Client: What surface does this nanobody cover on its target, an archaeal ArnR1-like winged helix-turn-helix domain-containing protein?

Target: MLMSKMGEATDRILESLNEFENLTLKEVMKKVPLANKEVLDFMETSGLIEQKEGKARITELGVELLKVEH

Starting nanobody: QVQLVETGGGLVQAGGSLRLSCVASGGSFSIPLAGWFRQAPGKERDFVAGIAWSRDFTYYQDSVKGRFTISRDNAKNTVYLQMNSLKPEDTAVYYCKALITTADNPDTVNGVWGRGTLVTVSS

Here is the predicted structure of the unmutated complex.
């Protein structure tokens, strides 16, 4: 099965937030160029991240996602 | 242009089941993240269930855990929501949303919403 480069964007966002804990959108976009406000907002409404005072962090659910092999 | 179309809504009695489908079409694309949302009359649109493409990982709002199952069929570009043990409070318009990346513009990720399908659960 061919994995899409786009499927990796959400993983890379979570990996970055798992490593650095609290990042602004600009900091996330520097590490993951496909990231944008719409992507982070979707991940937040889905419970994978939280956004507070302009910074994003990974949730327990997001960490559990990273533990699953693909 | 990618479009999402939901089907499978309808009227069902409490305790019943429905299966919603969300078909994505419109060119060459991939879907890194998809989910189901719902909006009850007079309320805001709330998250129900999500699926992360790369890891086939599913997750749910607490109120539907154990009753709803999200799944996908890659060959059909379709996301499903199996809804069991339905309650009147599940009554809502159900929307599919997906993050989409097209082959023509691989450096951009956009959110696409379907138009919704009504689920009514009678007591």
């Amino acid at each position: 099965m061919l994995m899409s480069k786009m499927g990796e964007a959400t993983d890379r966002i979570l990996e970055s937030l798992n490593e650095f804990e609290n990042l602004t959108l600009k900091e996330v976009m520097k590490k993951v160029p496909l990231a944008n406000k719409e992507v982070l907002d979707f991940m937040e409404t889905s419970g994978l991240i939280e956004q507070k005072e302009g910074k994003a962090r990974i949730t327990e659910l997001g960490v559990e996602l990273l533990k699953v092999e693909h | 242009q990618v479009q999402l179309v939901e089907t499978g809504g309808g009227l069902v009695q409490a305790g019943g089941s429905l299966r919603l489908s969300c078909v994505a079409s419109g060119g060459s694309f991939s879907i890194p993240l998809a989910g189901w949302f719902r909006q009850a009359p007079g309320k805001e649109r709330d998250f129900v269930a999500g699926i992360a493409w790369s890891r086939d990982f599913t997750y749910y709002q607490d109120s539907v855990k154990g009753r709803f199952t999200i799944s996908r069929d890659n060959a059909k570009n379709t996301v499903y929501l199996q809804m069991n043990s339905l309650k009147p409070e599940d009554t809502a318009v159900y929307y599919c949303k997906a993050l989409i990346t097209t082959a023509d513009n691989p450096d951009t990720v956009n959110g696409v919403w379907g138009r919704g399908t009504l689920v009514t659960v009678s007591s």

Consultant: It lies across several helices and their adjoining loops, where leucine, valine and phenylalanine side chains are bordered by polar and acidic ones. All three CDRs and some framework residues take part. The structures are models, and the binding effects are computed from them rather than measured. Numbering is sequential along each chain, not by an antibody scheme.

Client: What does Leu33Val in the binder's CDR1 do?

Consultant: It is expected to hurt, so the starting design remains the running best. Leu33 rests against the target's Phe42 and Leu48, whereas the valine version has no reliable predicted placement. Valine is shorter and branches next to the backbone, so it may not reach that hydrophobic patch.

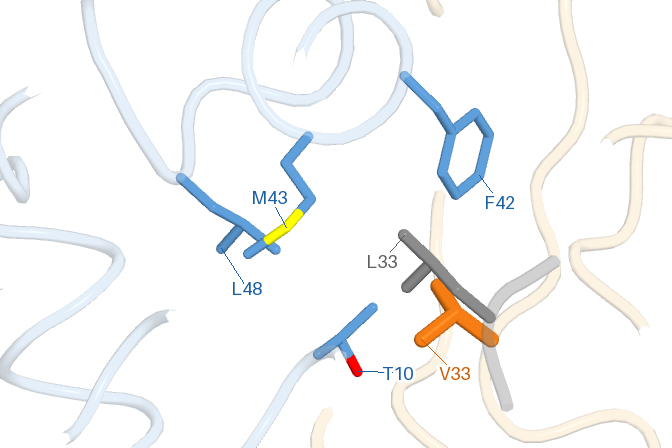
Leu33Val near the target's Phe42 and Leu48, with the old side chain gray, the new one orange and target residues blue. Throughout, dashed lines are the polar contacts of just the one model drawn; the text counts only contacts that most of the models share.

Client: And Tyr59Val in CDR2?

Consultant: That replacement is predicted to be harmful and is dropped. The tyrosine lies across the target's Ser46, Leu48 and Leu61; with valine, the docking becomes uncertain. Valine is hydrophobic, but probably too small to cover what the ring covers.

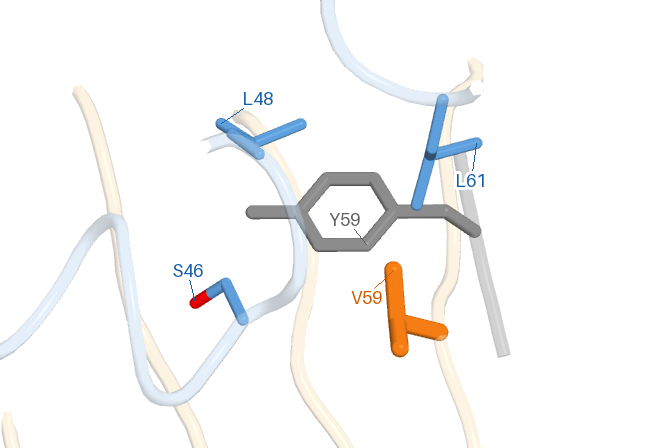
Tyr59Val beside the target's Ser46, Leu48 and Leu61.

Client: How about Ala34Gln in CDR1 with Thr101Val in CDR3?

Consultant: The pair is expected to help, and this design becomes the running best. Binder residue 34 only grazes the target's Phe42 in either form, and residue 101 stays against the target's Met6. Swapping threonine's hydroxyl for a methyl could suit a methionine neighbor, but the contacts are unchanged and neither replacement can be credited alone.

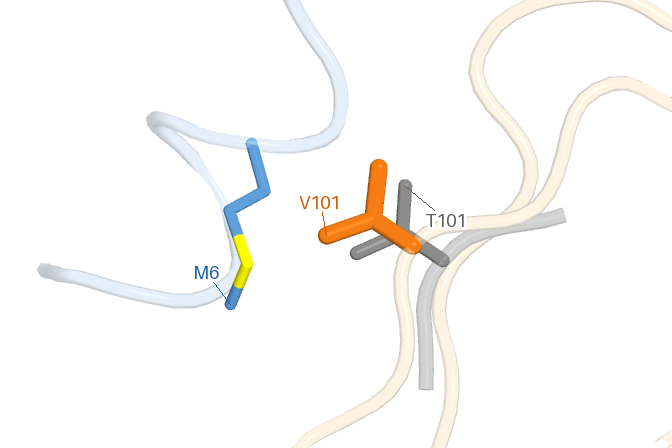
Thr101Val next to the target's Met6.

Client: What about Arg55Leu in CDR2 with Asp107Tyr in CDR3?

Consultant: Together they are predicted to be harmful, and neither is kept. Arg55 forms a salt bridge with the target's Asp11, hydrogen-bonds to the backbone of Leu66 and Val68, and lies against Leu65 and His70. The binder's Asp107 merely brushes the target's Leu34. The variant cannot be placed with confidence. Leucine offers none of arginine's polar bonds, a plausible cause, though this design cannot separate the replacements.

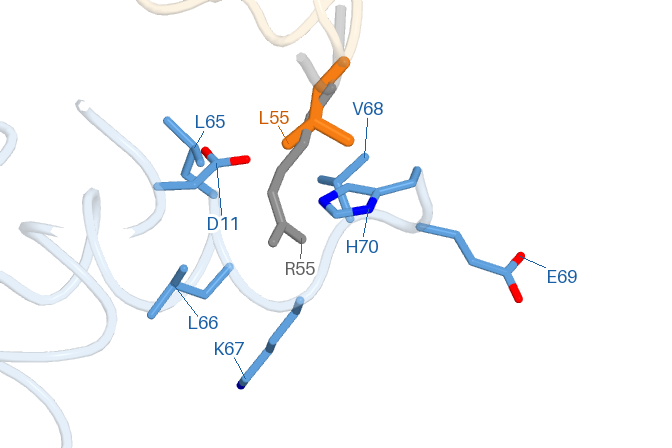
Arg55Leu, laid onto the earlier design's pose, near the target's Asp11, Leu66, Val68 and His70.

Client: How does Leu33Val fare now that Gln34 and Val101 are present?

Consultant: Again it is expected to hurt, and leucine stays. Leu33 still meets the target's Phe42 and Leu48, and valine again leaves the binding arrangement unresolved. The same result in both backgrounds suggests that leucine's reach or shape matters.

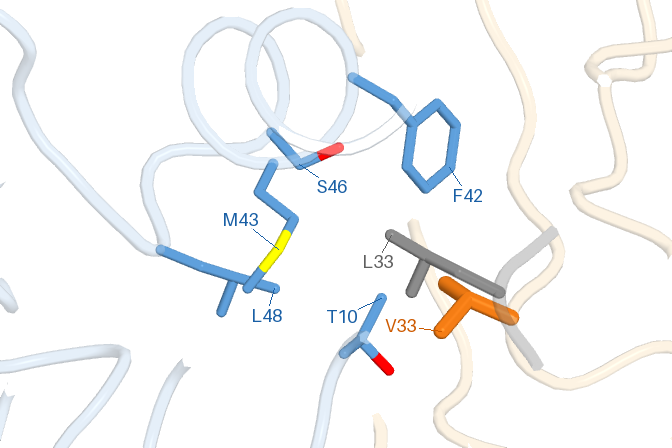
Leu33Val with the target's Phe42, Met43, Ser46 and Leu48.

Client: What happens with Tyr59Thr?

Consultant: Threonine is predicted to be harmful, so the running best stands. It hydrogen-bonds to the backbone of the target's Ser46 and still touches Leu61, but loses tyrosine's packing against Ser46 and Leu48. The new bond apparently does not repay the lost coverage.

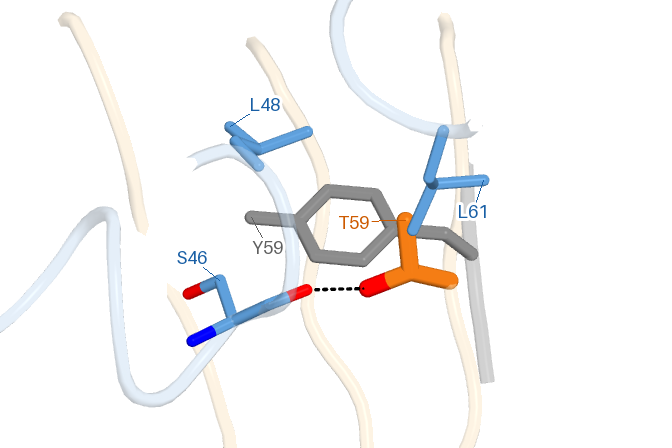
Tyr59Thr among the target's Ser46, Leu48 and Leu61.

Client: And Ser30Tyr in CDR1?

Consultant: This one is predicted to be harmless, with no real gain, and is not carried forward. Serine and tyrosine both touch the target's Met3. The larger ring finds no new partner, which suggests there is room here but little reward for filling it.

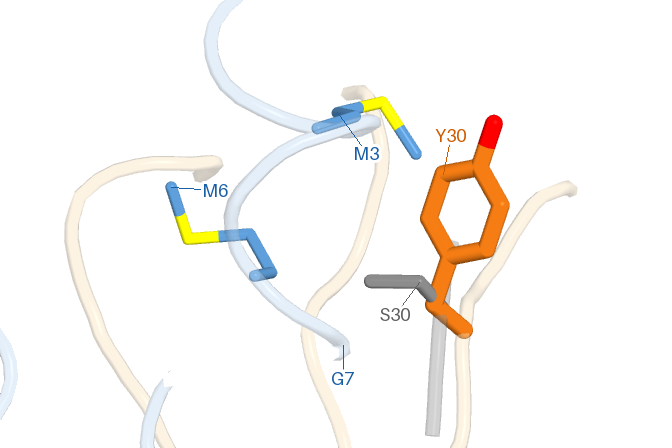
Ser30Tyr near the target's Met3, Met6 and Gly7.

Client: What comes of Lys97Arg with Pro106Val, both in CDR3?

Consultant: The combination is expected to hurt and is set aside. Arg97 keeps lysine's contact with the target's Phe42 and adds a hydrogen bond to Thr45, while Val106 settles against the target's Leu34, which proline only skims. Elsewhere, however, the binder's Phe37 loses Phe42 and its Val109 loses Leu34. The local gains may come at the neighbors' expense, and either replacement could be responsible.

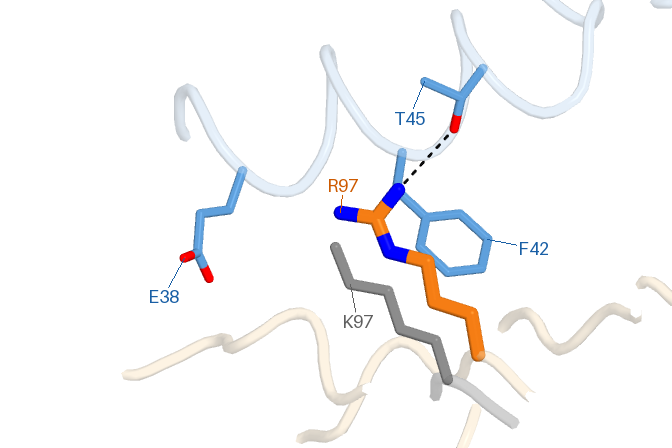
Lys97Arg beside the target's Glu38, Phe42 and Thr45.

Client: How about Pro32Ile in CDR1 with Phe57Leu in CDR2?

Consultant: They are predicted to be very harmful, and both are discarded. Pro32 makes only glancing contact with the target's Met6 and Gly7, while Phe57 nestles among Leu61, Glu64, Leu65 and Val68. No dependable complex emerges for the variant. Losing the ring could loosen that patch, and losing proline could alter the loop; the effects cannot be told apart.

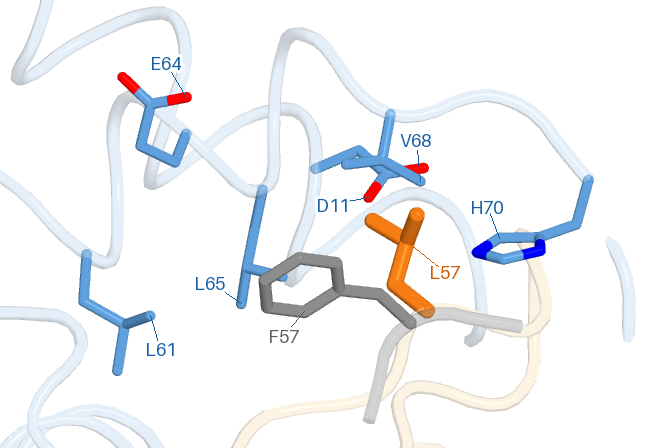
Phe57Leu near the target's Leu61, Glu64, Leu65 and Val68.

Client: What does Arg55Leu do by itself?

Consultant: It is expected to hurt badly, so arginine stays. Leucine can form neither the salt bridge to the target's Asp11 nor the hydrogen bonds to the backbone of Leu66 and Val68, and the binder's position becomes uncertain. This replacement is thus enough for a predicted loss without Asp107Tyr. The contacts do not explain why the pair fares less poorly.

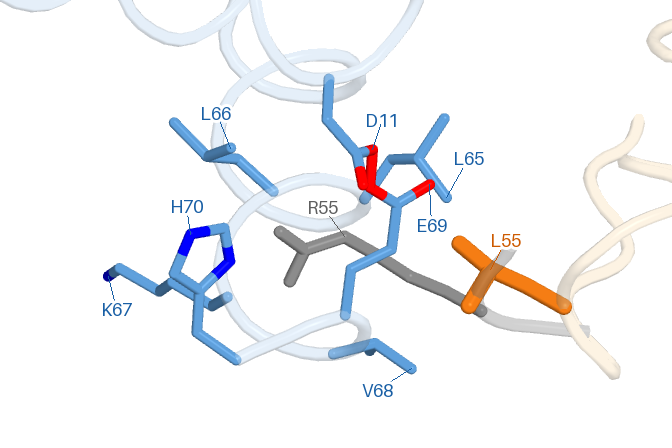
Arg55Leu facing the target's Asp11, Leu65, Leu66, Val68 and His70.

Client: And Leu99Ile in CDR3?

Consultant: Isoleucine is predicted to be helpful, and it joins Gln34 and Val101 in the new running best. Both side chains lie against the target's Val39 and Phe42, so the contacts do not account for the gain. Moving the branch nearer the backbone may improve the fit or steady the loop while keeping the same hydrophobic bulk.

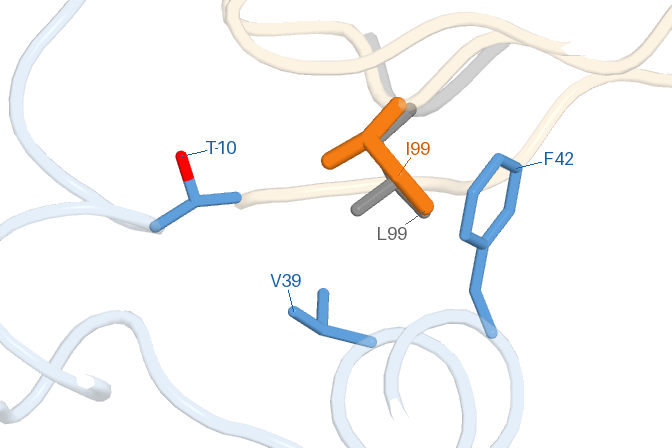
Leu99Ile beside the target's Val39 and Phe42.

Client: What about Tyr59Gly?

Consultant: Expect it to hurt greatly; it is not kept. In the running best, Tyr59 hydrogen-bonds to the target's Ser46 as well as covering Ser46, Leu48 and Leu61. Glycine removes the side chain entirely, and the modelled binder finds no trustworthy seat. A gap over the leucines and a looser backbone could both contribute.

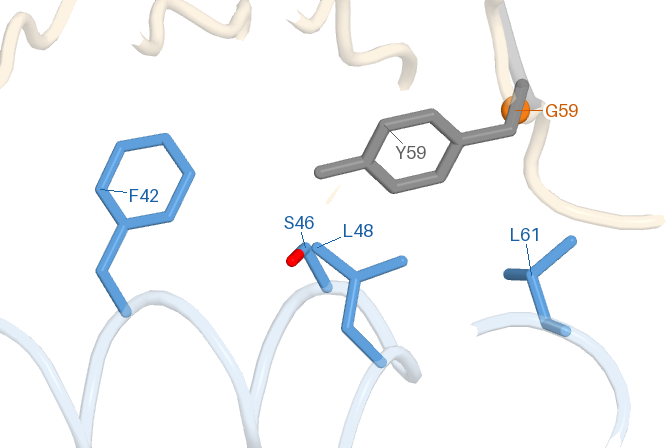
Tyr59Gly, laid onto the earlier design's pose, near the target's Ser46, Leu48 and Leu61.

Client: How does Phe57Trp turn out?

Consultant: It is predicted to be strongly harmful, so phenylalanine remains. Phe57 fits against the target's Leu61, Glu64, Leu65 and Val68, but the tryptophan design has no convincing docked arrangement. Its larger ring system may be too bulky, so aromatic character alone seems insufficient.

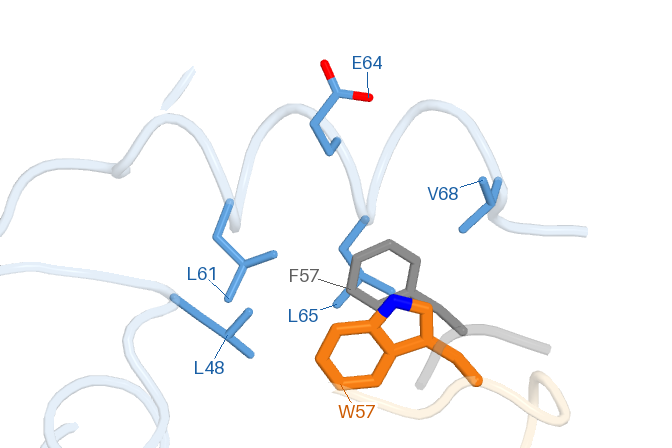
Phe57Trp among the target's Leu61, Glu64, Leu65 and Val68.

Client: And Tyr59Lys?

Consultant: Lysine is expected to hurt severely and is dropped. Where tyrosine bonds to the target's Ser46 and covers Leu48 and Leu61, lysine leaves the pose in doubt. It is long, but also flexible and charged, probably a poor match for leucines. Like valine, threonine and glycine, it lacks the broad, flat ring this spot appears to favor.

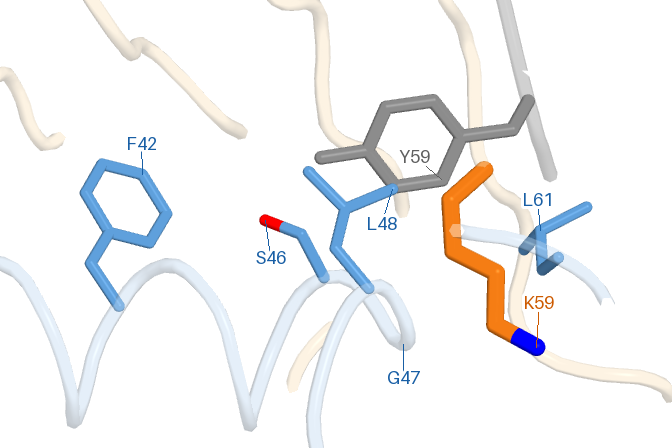
Tyr59Lys near the target's Ser46, Leu48 and Leu61.

Client: What about Arg55Ser with Gly111Ser in CDR3?

Consultant: This design is predicted to be very harmful, leaving the running best unchanged. Arg55 here forms salt bridges with the target's Asp11 and Glu15 alongside its backbone hydrogen bonds, and the backbone of the binder's Gly111 bonds to the target's Glu38. The variant's placement is unreliable. Serine, like leucine, lacks arginine's charge and reach, which could explain the loss, but Gly111Ser may contribute too.

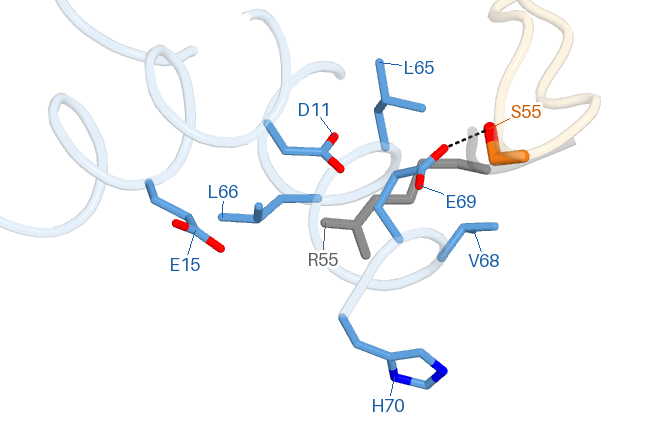
Arg55Ser facing the target's Asp11, Glu15, Leu66 and Val68.

Client: What does Pro32Asp do?

Consultant: It is expected to help greatly, and it is carried forward. Proline hardly reaches the target's Gly7 and Thr10. Aspartate sits against Gly7, Ala9 and Thr10, and hydrogen-bonds to the backbone of Glu8, Ala9 and Thr10 and to the Thr10 side chain. A target helix begins there, and a helix's first turn has free backbone NH groups and a partial positive charge, so the carboxylate probably caps it. Isoleucine, tried earlier with Phe57Leu, could not do that.

The surroundings shift as well. The binder's Ser30 and Pro106 gain hydrogen bonds to the target's Leu2 and Lys5 respectively, and Ile99 reaches Glu38. Meanwhile, the binder's Trp53 loses the target's Met3, and Gly111 loses its bond to Glu38.

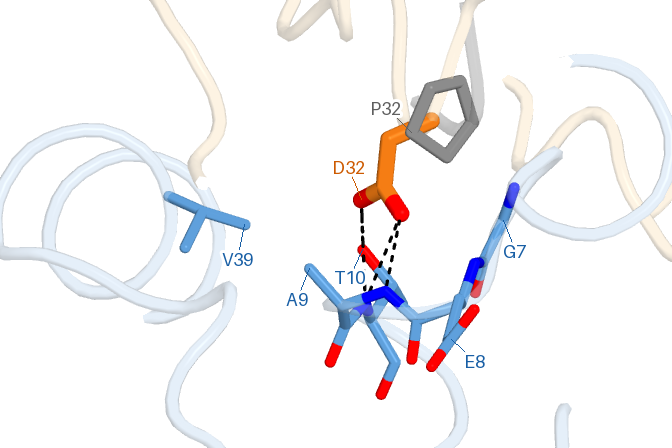
Pro32Asp beside the target's Gly7, Glu8, Ala9 and Thr10.

Client: Which design is best overall?

Consultant: The one carrying Pro32Asp, Ala34Gln, Leu99Ile and Thr101Val. It is predicted to bind far better than the starting nanobody, and its interface is modelled with confidence.

Final nanobody: QVQLVETGGGLVQAGGSLRLSCVASGGSFSIDLQGWFRQAPGKERDFVAGIAWSRDFTYYQDSVKGRFTISRDNAKNTVYLQMNSLKPEDTAVYYCKAIIVTADNPDTVNGVWGRGTLVTVSS

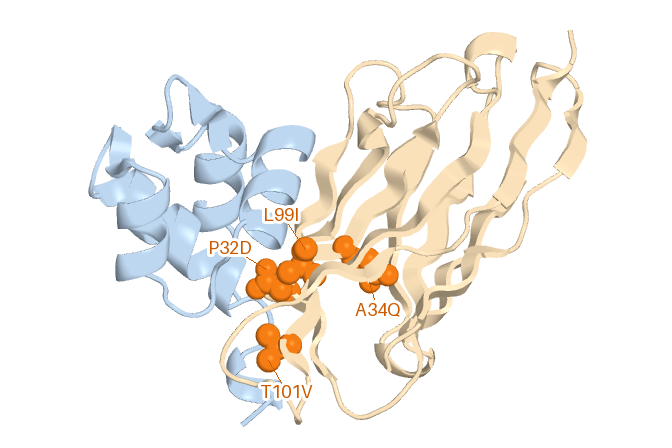
The whole final complex, with the target pale blue, the binder pale orange and side chains that differ from the start as orange spheres.

Client: So what does this target want from a binder?

Consultant: The predictions favor precise polar anchors around closely fitted hydrophobic contacts. At binder position 32, they favor aspartate facing the start of the target's helix at Glu8 to Thr10. At 55, they favor arginine, which reaches both the target's acidic Asp11 and Glu15 and the backbone of Leu66 and Val68.

Between those anchors and across the neighboring helix, shape seems to matter. The preferred binder residues are Leu33 against the target's Phe42 and Leu48, Ile99 against Val39 and Phe42, Phe57 against Leu61, Leu65 and Val68, and Tyr59 over Ser46, Leu48 and Leu61. The binder's Gln34 and Val101 are supported only as a pair, and position 30 tolerates tyrosine without benefit.

The predictions argue against shortening Leu33, enlarging Phe57 to tryptophan, removing the charge of Arg55, or trading Tyr59 for a small or charged side chain. They also discourage accepting a new hydrogen bond at the cost of existing hydrophobic packing.